Reading a nanobody interface with an Asp23/Gls24 family protein

The target was an Asp23/Gls24 family envelope stress response protein from Actinomycetes, possibly a single domain of it: MPEPRAQFELEVSHAHAIAEAVQKLNGVAGLDGGRYGSVNLLFPGERVSGMRRPDPRDDRHLQINVRVDISAQPDLYRLAEEIRSTARKACTELDRVDVEFSDAVDGLSAAPSKD

The starting binder was a nanobody of 126 residues: QVQLVESGGGLVQAGGSLRLSCAASGLTFSDYTMAWFRRAPGKEREFVAAIRGINGRTYYADSVKGRFTISRDHAKNTVSLQMNSLRPEDTAVYYCAAQSIYGDARRNREEDYEYWGQGTRVTVSA

Structure prediction before any mutation:
Amino acid sequence: MPEPRAQFELEVSHAHAIAEAVQKLNGVAGLDGGRYGSVNLLFPGERVSGMRRPDPRDDRHLQINVRVDISAQPDLYRLAEEIRSTARKACTELDRVDVEFSDAVDGLSAAPSKD
Amino acid sequence: QVQLVESGGGLVQAGGSLRLSCAASGLTFSDYTMAWFRRAPGKEREFVAAIRGINGRTYYADSVKGRFTISRDHAKNTVSLQMNSLRPEDTAVYYCAAQSIYGDARRNREEDYEYWGQGTRVTVSA
């Protein structure tokens, strides 16, 4: 008789950890909230853009819409795997992470910061 | 509470330089994109430059590329705009702004920024 899994609810702290970790990856310029701002996770008093639940009844399945930086010339298949792995490390309760490269930018950066 | 305070504006002759500073309090730079916008007399506010806190990546309006440099100083919790080769058309009130990396940061549009300074005036004389 299989043991039921503990209930998991995706909270804002999980969403922040995922968003922070993914946005540090080379080739990720940001998360894409969509043309009409329709791609987001909603929490009391707060919204995290660029992620959604493909099935709103399944908090362990997440879609991440990624703005890619084409000046980094990323290998998108490799980058998608890095994003999935990074998201699951940031929130180990996730079963499935879907990645969509939904926007692209050319980050012609001078990178003048000395931090 | 997040507060942004600009400084460094003034009068300068064409071809000169100015450095603007934005002192930020109540935020951690790695969580925000910091930007400069400007409003010229009789015009709408327009994007100038941005720096993403998470990775330091910078973006510039075409009209200022090669002349302006945005940078940050984590120790001072400030964002700076170095403005070189100034032209009379750079005359404007310059505003510091911040948007969360958890929001939609795709666009360098003023409506996507949640925190704003009061502005510092830059006048470039011919």
């Amino acid at each position: 008789m299989p043991e039921p899994r503990a209930q998991f609810e995706l909270e804002v702290s999980h969403a922040h950890a995922i968003a922070e970790a993914v946005q540090k990856l080379n080739g990720v310029a940001g998360l894409d909230g969509g043309r009409y701002g329709s791609v987001n996770l909603l929490f009391p008093g707060e919204r995290v853009s660029g992620m959604r639940r493909p099935d709103p009844r399944d908090d362990r399945h997440l879609q991440i819409n990624v703005r890619v930086d084409i000046s980094a010339q990323p290998d998108l298949y490799r980058l998608a795997e890095e994003i999935r792995s990074t998201a699951r490390k940031a929130c180990t309760e996730l079963d499935r992470v879907d990645v969509e490269f939904s926007d692209a930018v050319d980050g012609l950066s001078a990178a003048p910061s000395k931090d | 509470q997040v507060q942004l305070v600009e400084s460094g504006g003034g009068l300068v002759q064409a071809g000169g330089s100015l450095r603007l500073s934005c002192a930020a309090s109540g935020l951690t730079f790695s969580d925000y994109t910091m930007a400069w916008f400007r409003r010229a007399p009789g015009k709408e506010r327009e994007f100038v430059a941005a720096i993403r806190g998470i990775n330091g990546r910078t973006y510039y309006a075409d009209s200022v590329k090669g002349r302006f440099t945005i940078s940050r100083d984590h120790a001072k919790n400030t964002v700076s705009l170095q403005m070189n080769s100034l032209r009379p058309e750079d005359t404007a009130v310059y505003y510091c702004a911040a948007q969360s990396i958890y929001g939609d940061a795709r666009r360098n549009r003023e409506e996507d920024y949640e925190y704003w300074g009061q502005g510092t005036r830059v006048t470039v004389s011919a």

The modelled site on the target included a helical face bearing His16, Ala19, Glu20, Gln23 and Lys24. Strands contributed Ala29, Val48, Ser49, Arg67, Asp69 and Val105, and loops supplied Asp32, Gly33 and the stretch from Gly107 to Pro112. Residues are numbered sequentially along each chain, without an antibody numbering scheme.

Every structure and every effect on binding described here was predicted by computation, and none was measured. Each design was made from the best one so far, called the baseline, and compared with it.

The first design changed binder Tyr102 to Asn and Arg106 to His, both in CDR3, the third binding loop. The starting nanobody could not be placed reliably on the target, so none of its residues had known contacts. Swapped into the baseline, the pair impaired predicted binding. It removed a large aromatic ring and a positive charge, but the mutant's placement was also uncertain, and neither loss could be singled out.

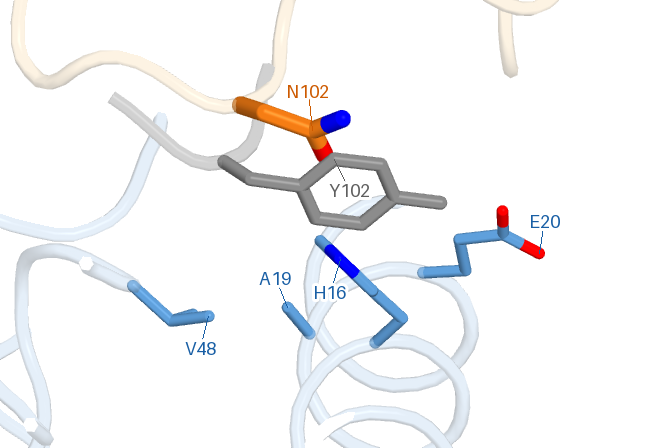
Binder Tyr102 to Asn, with the old side chain in gray, the new one in orange, and target His16, Ala19, Glu20 and Val48 in blue. The close-ups each come from a single predicted structure, whose polar contacts are dashed; the text follows the consensus of the predictions, so the two can differ.

The second design combined Ile54 to Glu in CDR2 with Arg107 to Gln in CDR3. In this mutant, computed binding was diminished. Both mutations made the binder more negative, which may have suited a site with several acidic residues poorly, although there was no dependable structure to support that idea.

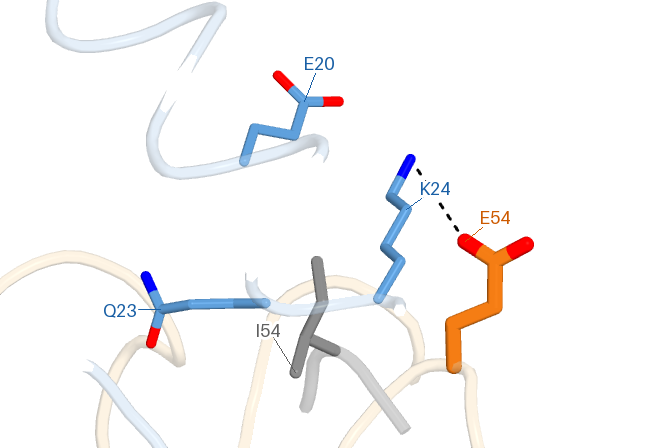
Binder Ile54 to Glu, shown with target Glu20, Gln23 and Lys24.

Next came Ile101 to Leu, alone, in CDR3. When the binder took on this mutation, its engagement with the target was expected to be impaired. The two side chains differ only in where they branch, and with neither complex well defined, the result went unexplained.

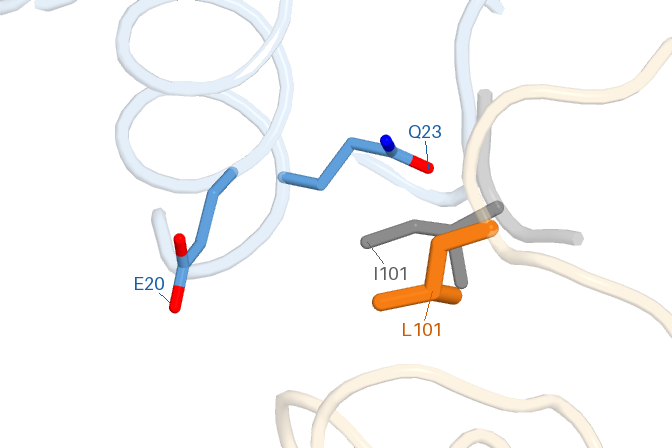
Binder Ile101 to Leu, shown with target Glu20 and Gln23.

Another CDR3 design paired Tyr102 to Val with Arg106 to Tyr. The predicted effect on binding was negative. In effect, the pair moved an aromatic ring along the loop at the cost of a positive charge, and the binder's position stayed unresolved.

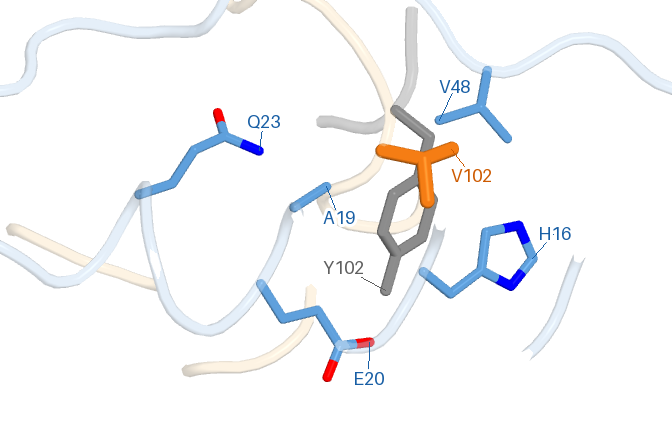
Binder Tyr102 to Val, shown with target His16, Ala19, Glu20, Gln23 and Val48.

In CDR2, Arg52 to Trp was tried by itself. The prediction classed it as affinity-reducing. A flexible, charged hydrogen-bond donor had given way to a rigid, bulky ring, so lost polar bonds or crowding were plausible causes, though no contacts could be assigned.

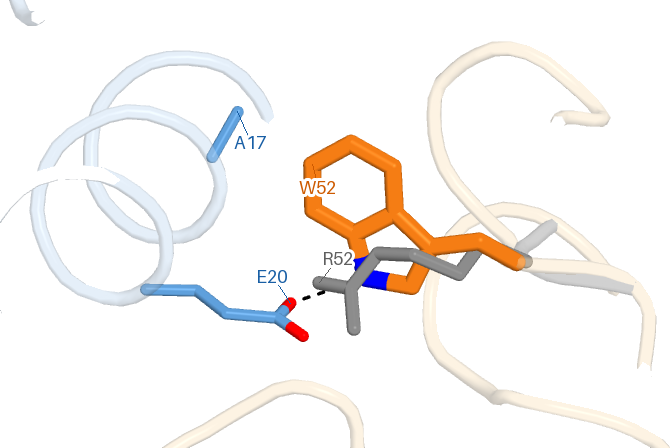
Binder Arg52 to Trp, with the old binder laid onto the new pose and target Ala17 and Glu20 drawn.

The following design changed Tyr102 to Thr and Ala105 to Gln in CDR3. I'd call this pair a predicted loser for binding. Threonine kept a hydroxyl without the ring, while glutamine added bulk where there had been only a methyl group. The model was too uncertain to say which mattered.

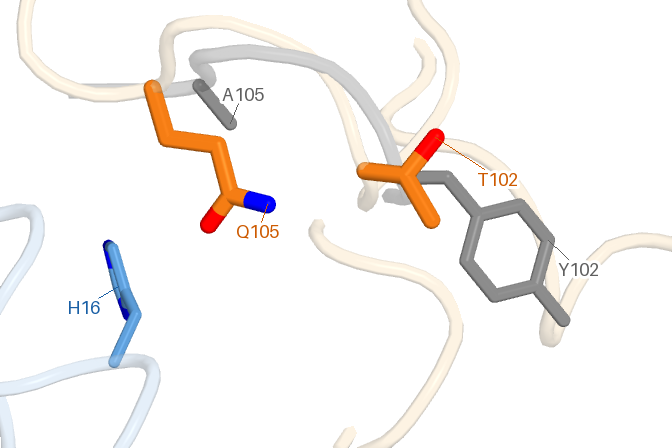
Binder Tyr102 to Thr and Ala105 to Gln, with the old binder laid onto the new pose and target His16 drawn.

Two CDR2 mutations then came together, Asn55 to Tyr and Tyr59 to Ala. Introduced into the baseline, they weakened modelled binding. One position gained a ring and the other lost one, but no trustworthy pose emerged to explain the outcome.

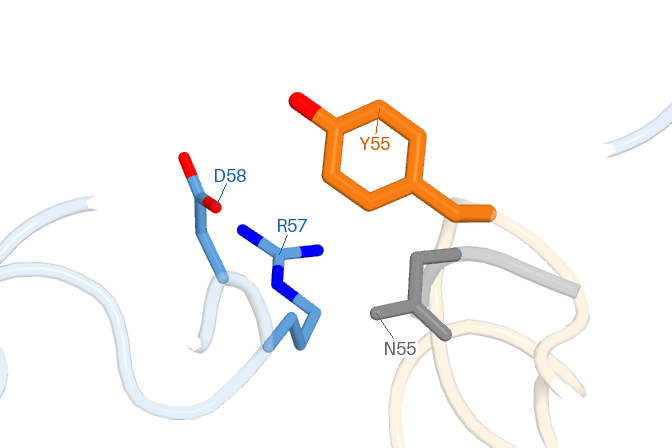
Binder Asn55 to Tyr, with the old binder laid onto the new pose and target Arg57 and Asp58 drawn.

Tyr102 to Val appeared again in CDR3, this time with Arg107 to Leu. This mutant's predicted binding was diminished. Its contacts were unknown, but valine had now fared poorly with two different partners, which suggested that it was an inadequate substitute for the tyrosine.

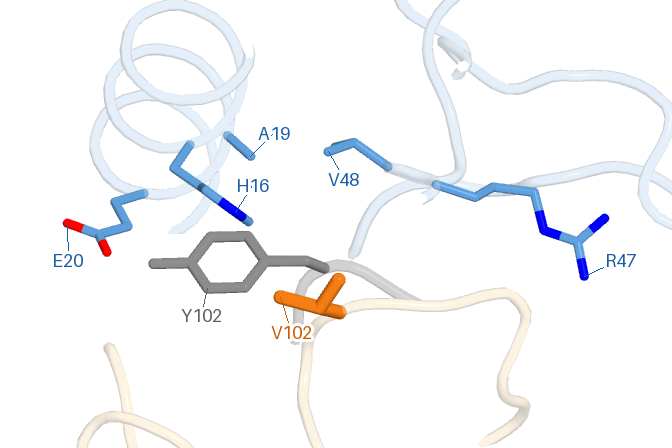
Binder Tyr102 to Val, shown with target His16, Ala19, Glu20, Arg47 and Val48.

The next design exchanged rings, with Tyr59 to Trp in CDR2 and Tyr102 to His in CDR3. With both in place, the binder was expected to engage the target less well. Again the complex was ill defined. Aromatic character alone was apparently not enough at one or both positions.

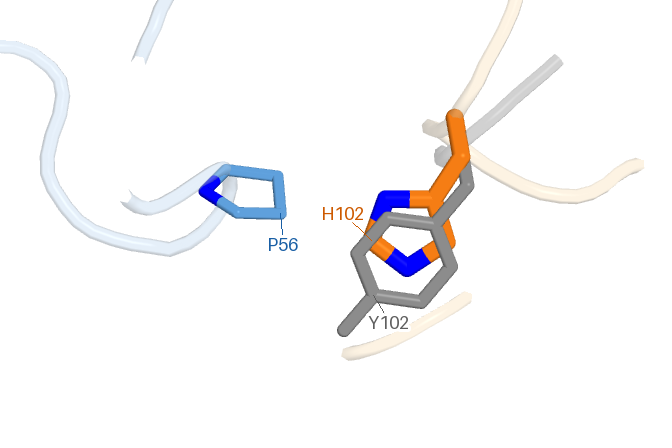
Binder Tyr102 to His, with the old binder laid onto the new pose and target Pro56 drawn.

In CDR1, Asp31 to Thr replaced an acidic side chain of unknown contacts with a small neutral one. The computed effect on binding was strongly positive, and this design became the baseline. The nanobody now adopted a well-defined pose, in which its Thr31 just grazed target Glu20. So light a contact was unlikely to supply much attraction. More probably, the aspartate had repelled that glutamate, and removing the charge let the rest of the interface settle.

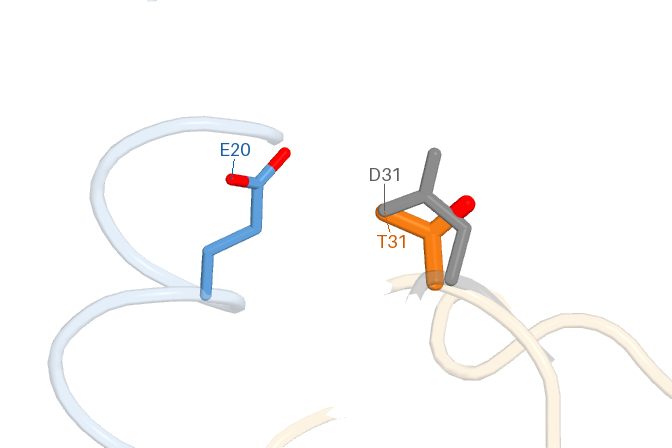
Binder Asp31 to Thr, shown with target Glu20.

On the Thr31 baseline, Asp104 to Val was made in CDR3. The aspartate had formed a salt bridge with target Arg67, rested against target Gly33 and hydrogen-bonded to that glycine's backbone. It had also made a backbone hydrogen bond to target Ser49 and lain near the like charge of target Asp32. The mutation was classed as reducing predicted affinity. Valine kept only a glancing contact with target Ser49, and binder Arg106 lost its salt bridge to target Asp32. The aspartate's polar bonds seemed to be worth more than relief from a nearby negative charge.

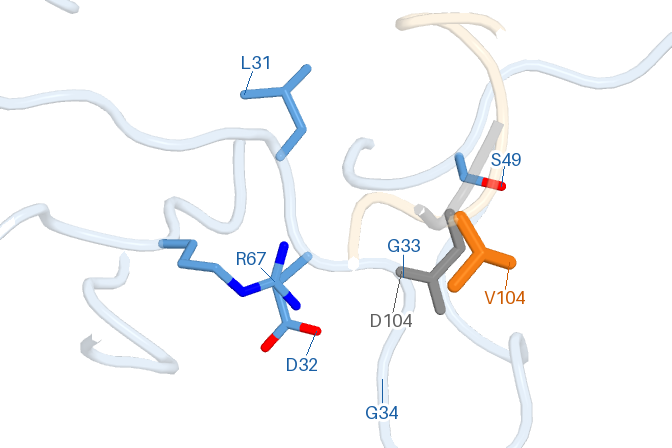
Binder Asp104 to Val, shown with target Asp32, Gly33, Ser49 and Arg67.

Binder Ile54 to Glu was then paired with Arg107 to Lys. The isoleucine had lain against target Glu20, Gln23 and Lys24, whereas the arginine had only brushed target Ala29, Arg67 and Val105. I'd call this design a heavy loser for predicted binding. The binder could no longer be placed with confidence. A carboxylate beside target Glu20 was the likelier culprit, consistent with the earlier Glu54 design, but the mutation was never tested alone.

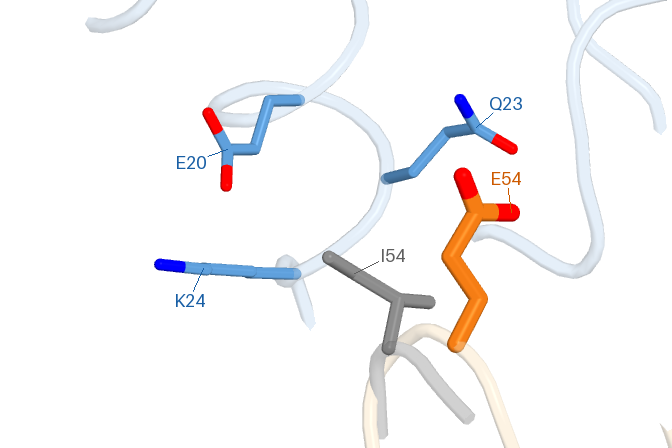
Binder Ile54 to Glu, drawn with Glu20, Gln23 and Lys24 of the target.

Tyr59 to Phe removed a single hydroxyl from a CDR2 residue that had rested on target Gly107. Swapped into the baseline, it severely impaired computed binding, and the pose became uncertain. The baseline's packing contact did not explain so large an effect. Since phenylalanine keeps the ring, the hydroxyl presumably had a polar role.

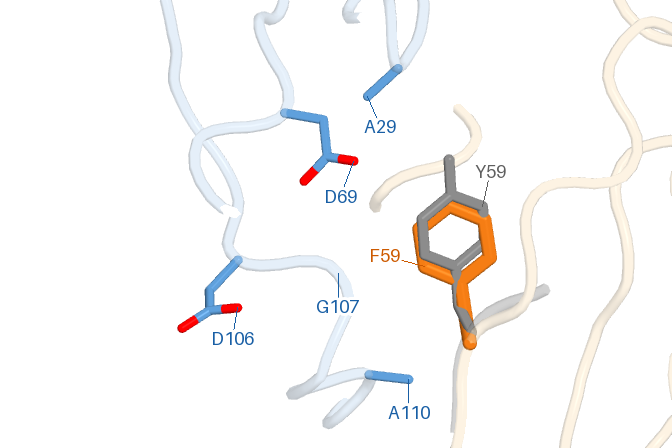
Binder Tyr59 to Phe, shown with target Ala29, Asp69, Asp106, Gly107 and Ala110.

In CDR3, Tyr102 to Trp was made alone. The tyrosine had nestled against target His16, Ala19, Glu20 and Val48, hydrogen-bonded to Glu20, and paired its backbone with that of target Ser49. In this mutant, predicted binding was greatly diminished. Tryptophan retained the backbone bond and the packing on target His16 and Val48, but lost Ala19 and Glu20. Elsewhere, binder Arg57 lost a hydrogen bond to target Ser71, and binder Arg106 its salt bridge to target Asp32. The larger ring, lacking a hydroxyl, probably fitted the helix poorly and shifted other contacts.

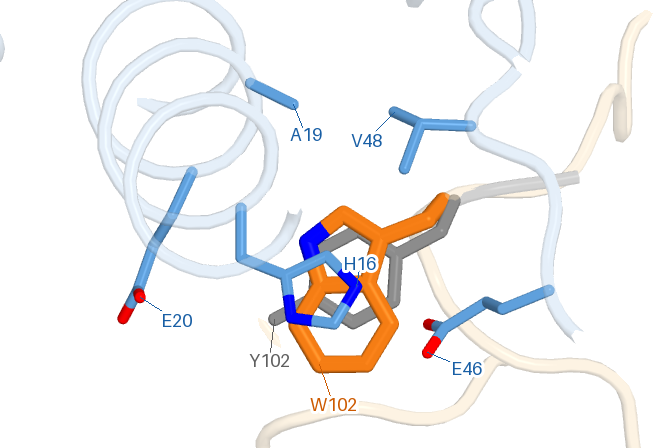
Binder Tyr102 to Trp, shown with target His16, Ala19, Glu20, Glu46 and Val48.

The next design changed binder Thr31 to Val and Arg107 to Gly. Both had made only faint contacts, the threonine with target Glu20 and the arginine with target Ala29, Arg67 and Val105. With this pair, engagement was expected to be much poorer. No reliable pose remained. Glycine may have made CDR3 too flexible, although a cost from losing the threonine hydroxyl could not be excluded.

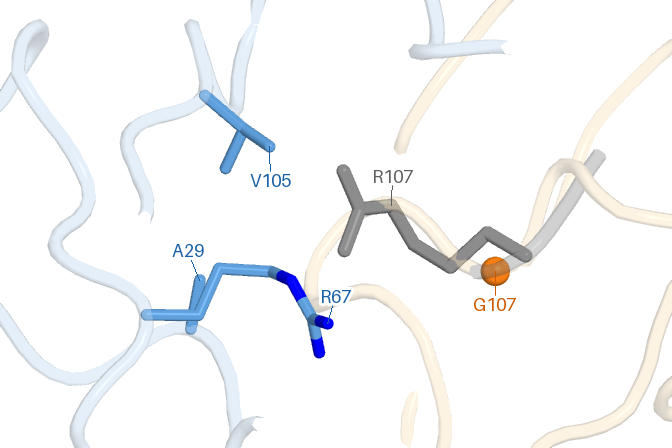
Binder Arg107 to Gly, with the variant laid onto the earlier design's pose and target Ala29, Arg67 and Val105 drawn.

Thr31 to Leu in CDR1 was then combined with Asn108 to Trp in CDR3. The threonine had grazed target Glu20, and the asparagine had just reached target Pro112 and Ser113. The predicted effect on binding was positive, and both mutations entered the baseline. Binder Leu31 now packed against target Glu20, and binder Trp108 against target Ala110 and Pro112. Binder Tyr59 gained packing with target Ala29 and Val105 and a hydrogen bond to target Asp69. Binder Asp104 lost its backbone bond to target Ser49, while binder Arg106 no longer sat near the like charge of target Arg67. Larger nonpolar side chains probably filled space that had been loosely occupied, but their shares of the gain could not be separated.

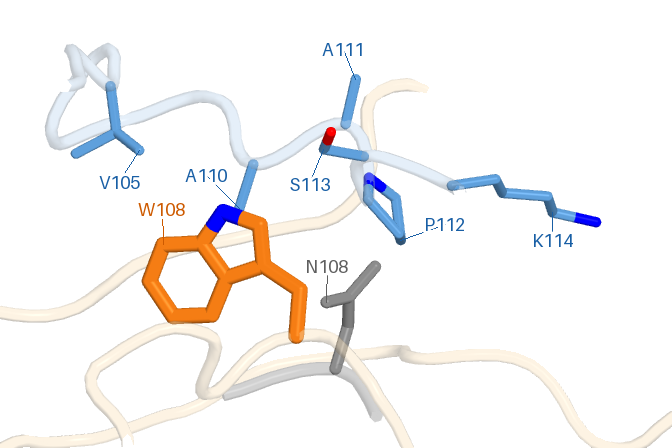
Binder Asn108 to Trp, shown with target Val105 and Ala110 through Lys114.

On that baseline, CDR3 received Arg107 to Tyr and Glu110 to Pro. The arginine had made a marginal contact with target Arg67, and the glutamate had no consistent target partner. I'd call the pair a big winner for predicted binding, and it became the baseline. Binder Tyr107 lay against target Val105, while binder Pro110 still made no steady contact. Binder Trp108 added target Ala111, and binder Asp104 regained its backbone bond to target Ser49. Against this, binder Arg106 again approached target Arg67, binder Phe47 left target Pro112, and binder Tyr59 lost its packing on target Ala29 and Val105. Tyrosine may have replaced charge repulsion with useful packing, and proline may have stiffened the loop. Either or both could account for the gain.

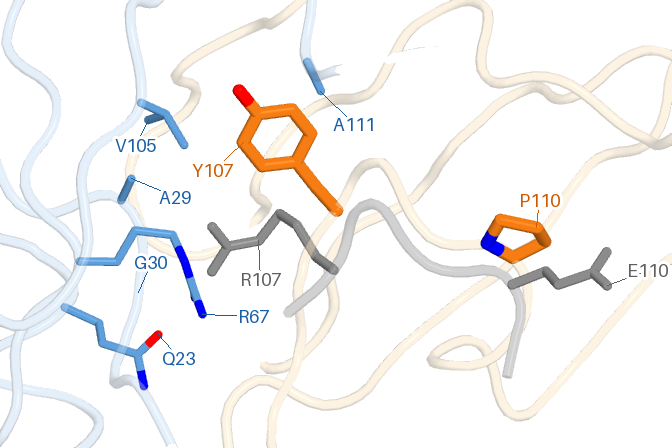
Binder Arg107 to Tyr and Glu110 to Pro, shown with target Gln23, Ala29, Gly30, Arg67, Val105 and Ala111.

Arg52 to Val in CDR2 was tried with Ile101 to Gln in CDR3. The arginine had hydrogen-bonded to the backbones of target Gln23, Val28 and Ala29 and to the Gln23 side chain, and had leaned on Ala29. The isoleucine had packed against target Glu20 and made a backbone hydrogen bond to target Gln23. The prediction classed the pair as strongly affinity-reducing, and the pose was no longer dependable. A valine side chain cannot reproduce the arginine's hydrogen bonds, which was a likely cause, though glutamine may also have packed less well.

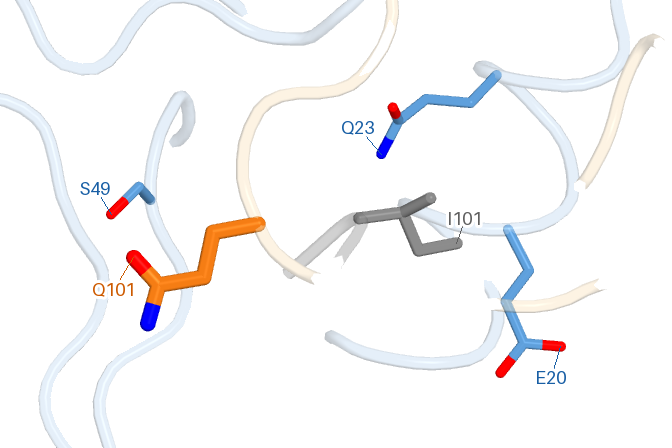
Binder Ile101 to Gln, with the variant laid onto the earlier design's pose and target Glu20, Gln23 and Ser49 drawn.

The best design overall differed from the start by Asp31 to Leu (by way of Thr), Arg107 to Tyr, Asn108 to Trp and Glu110 to Pro. It had a confidently modelled interface and was predicted to bind far better than the start. Its sequence was: QVQLVESGGGLVQAGGSLRLSCAASGLTFSLYTMAWFRRAPGKEREFVAAIRGINGRTYYADSVKGRFTISRDHAKNTVSLQMNSLRPEDTAVYYCAAQSIYGDARYWRPEDYEYWGQGTRVTVSA

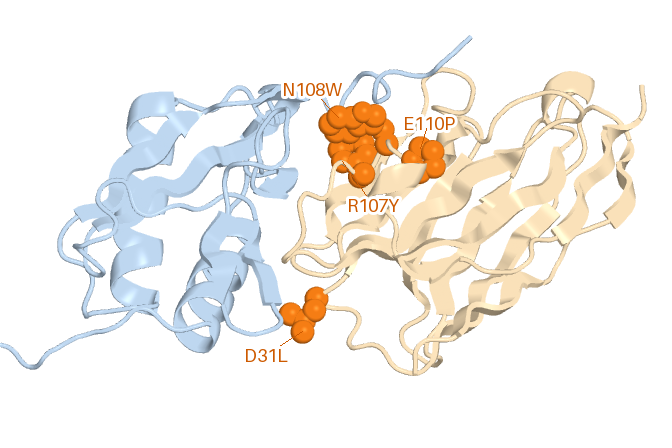
The whole final complex, with the target in pale blue, the binder in pale orange, and the side chains that differ from the start as orange spheres.

Along the target helix, the predictions favored uncharged side chains around Glu20, supplied by binder Leu31, Ile54, Ile101 and Tyr102. The tyrosine offered both packing and a hydrogen bond, and every design that replaced it ranked lower. Near target Val105, Ala111 and Pro112, they favored the aromatic binder residues Tyr107 and Trp108, accompanied by Pro110, although none of these three was tested alone.

The favored polar contacts came from binder Arg52 reaching the target backbone at Gln23, Val28 and Ala29, binder Arg57 and Tyr59 bonding to target Asp69, and binder Asp104 bonding to target Gly33 and Ser49. The predictions argued against acidic binder residues facing target Glu20, against stripping the polar groups from binder positions 52, 59 and 104, and against assuming that a similar side chain would serve, since Leu101, Phe59 and Trp102 each lowered the binder's predicted affinity on its own.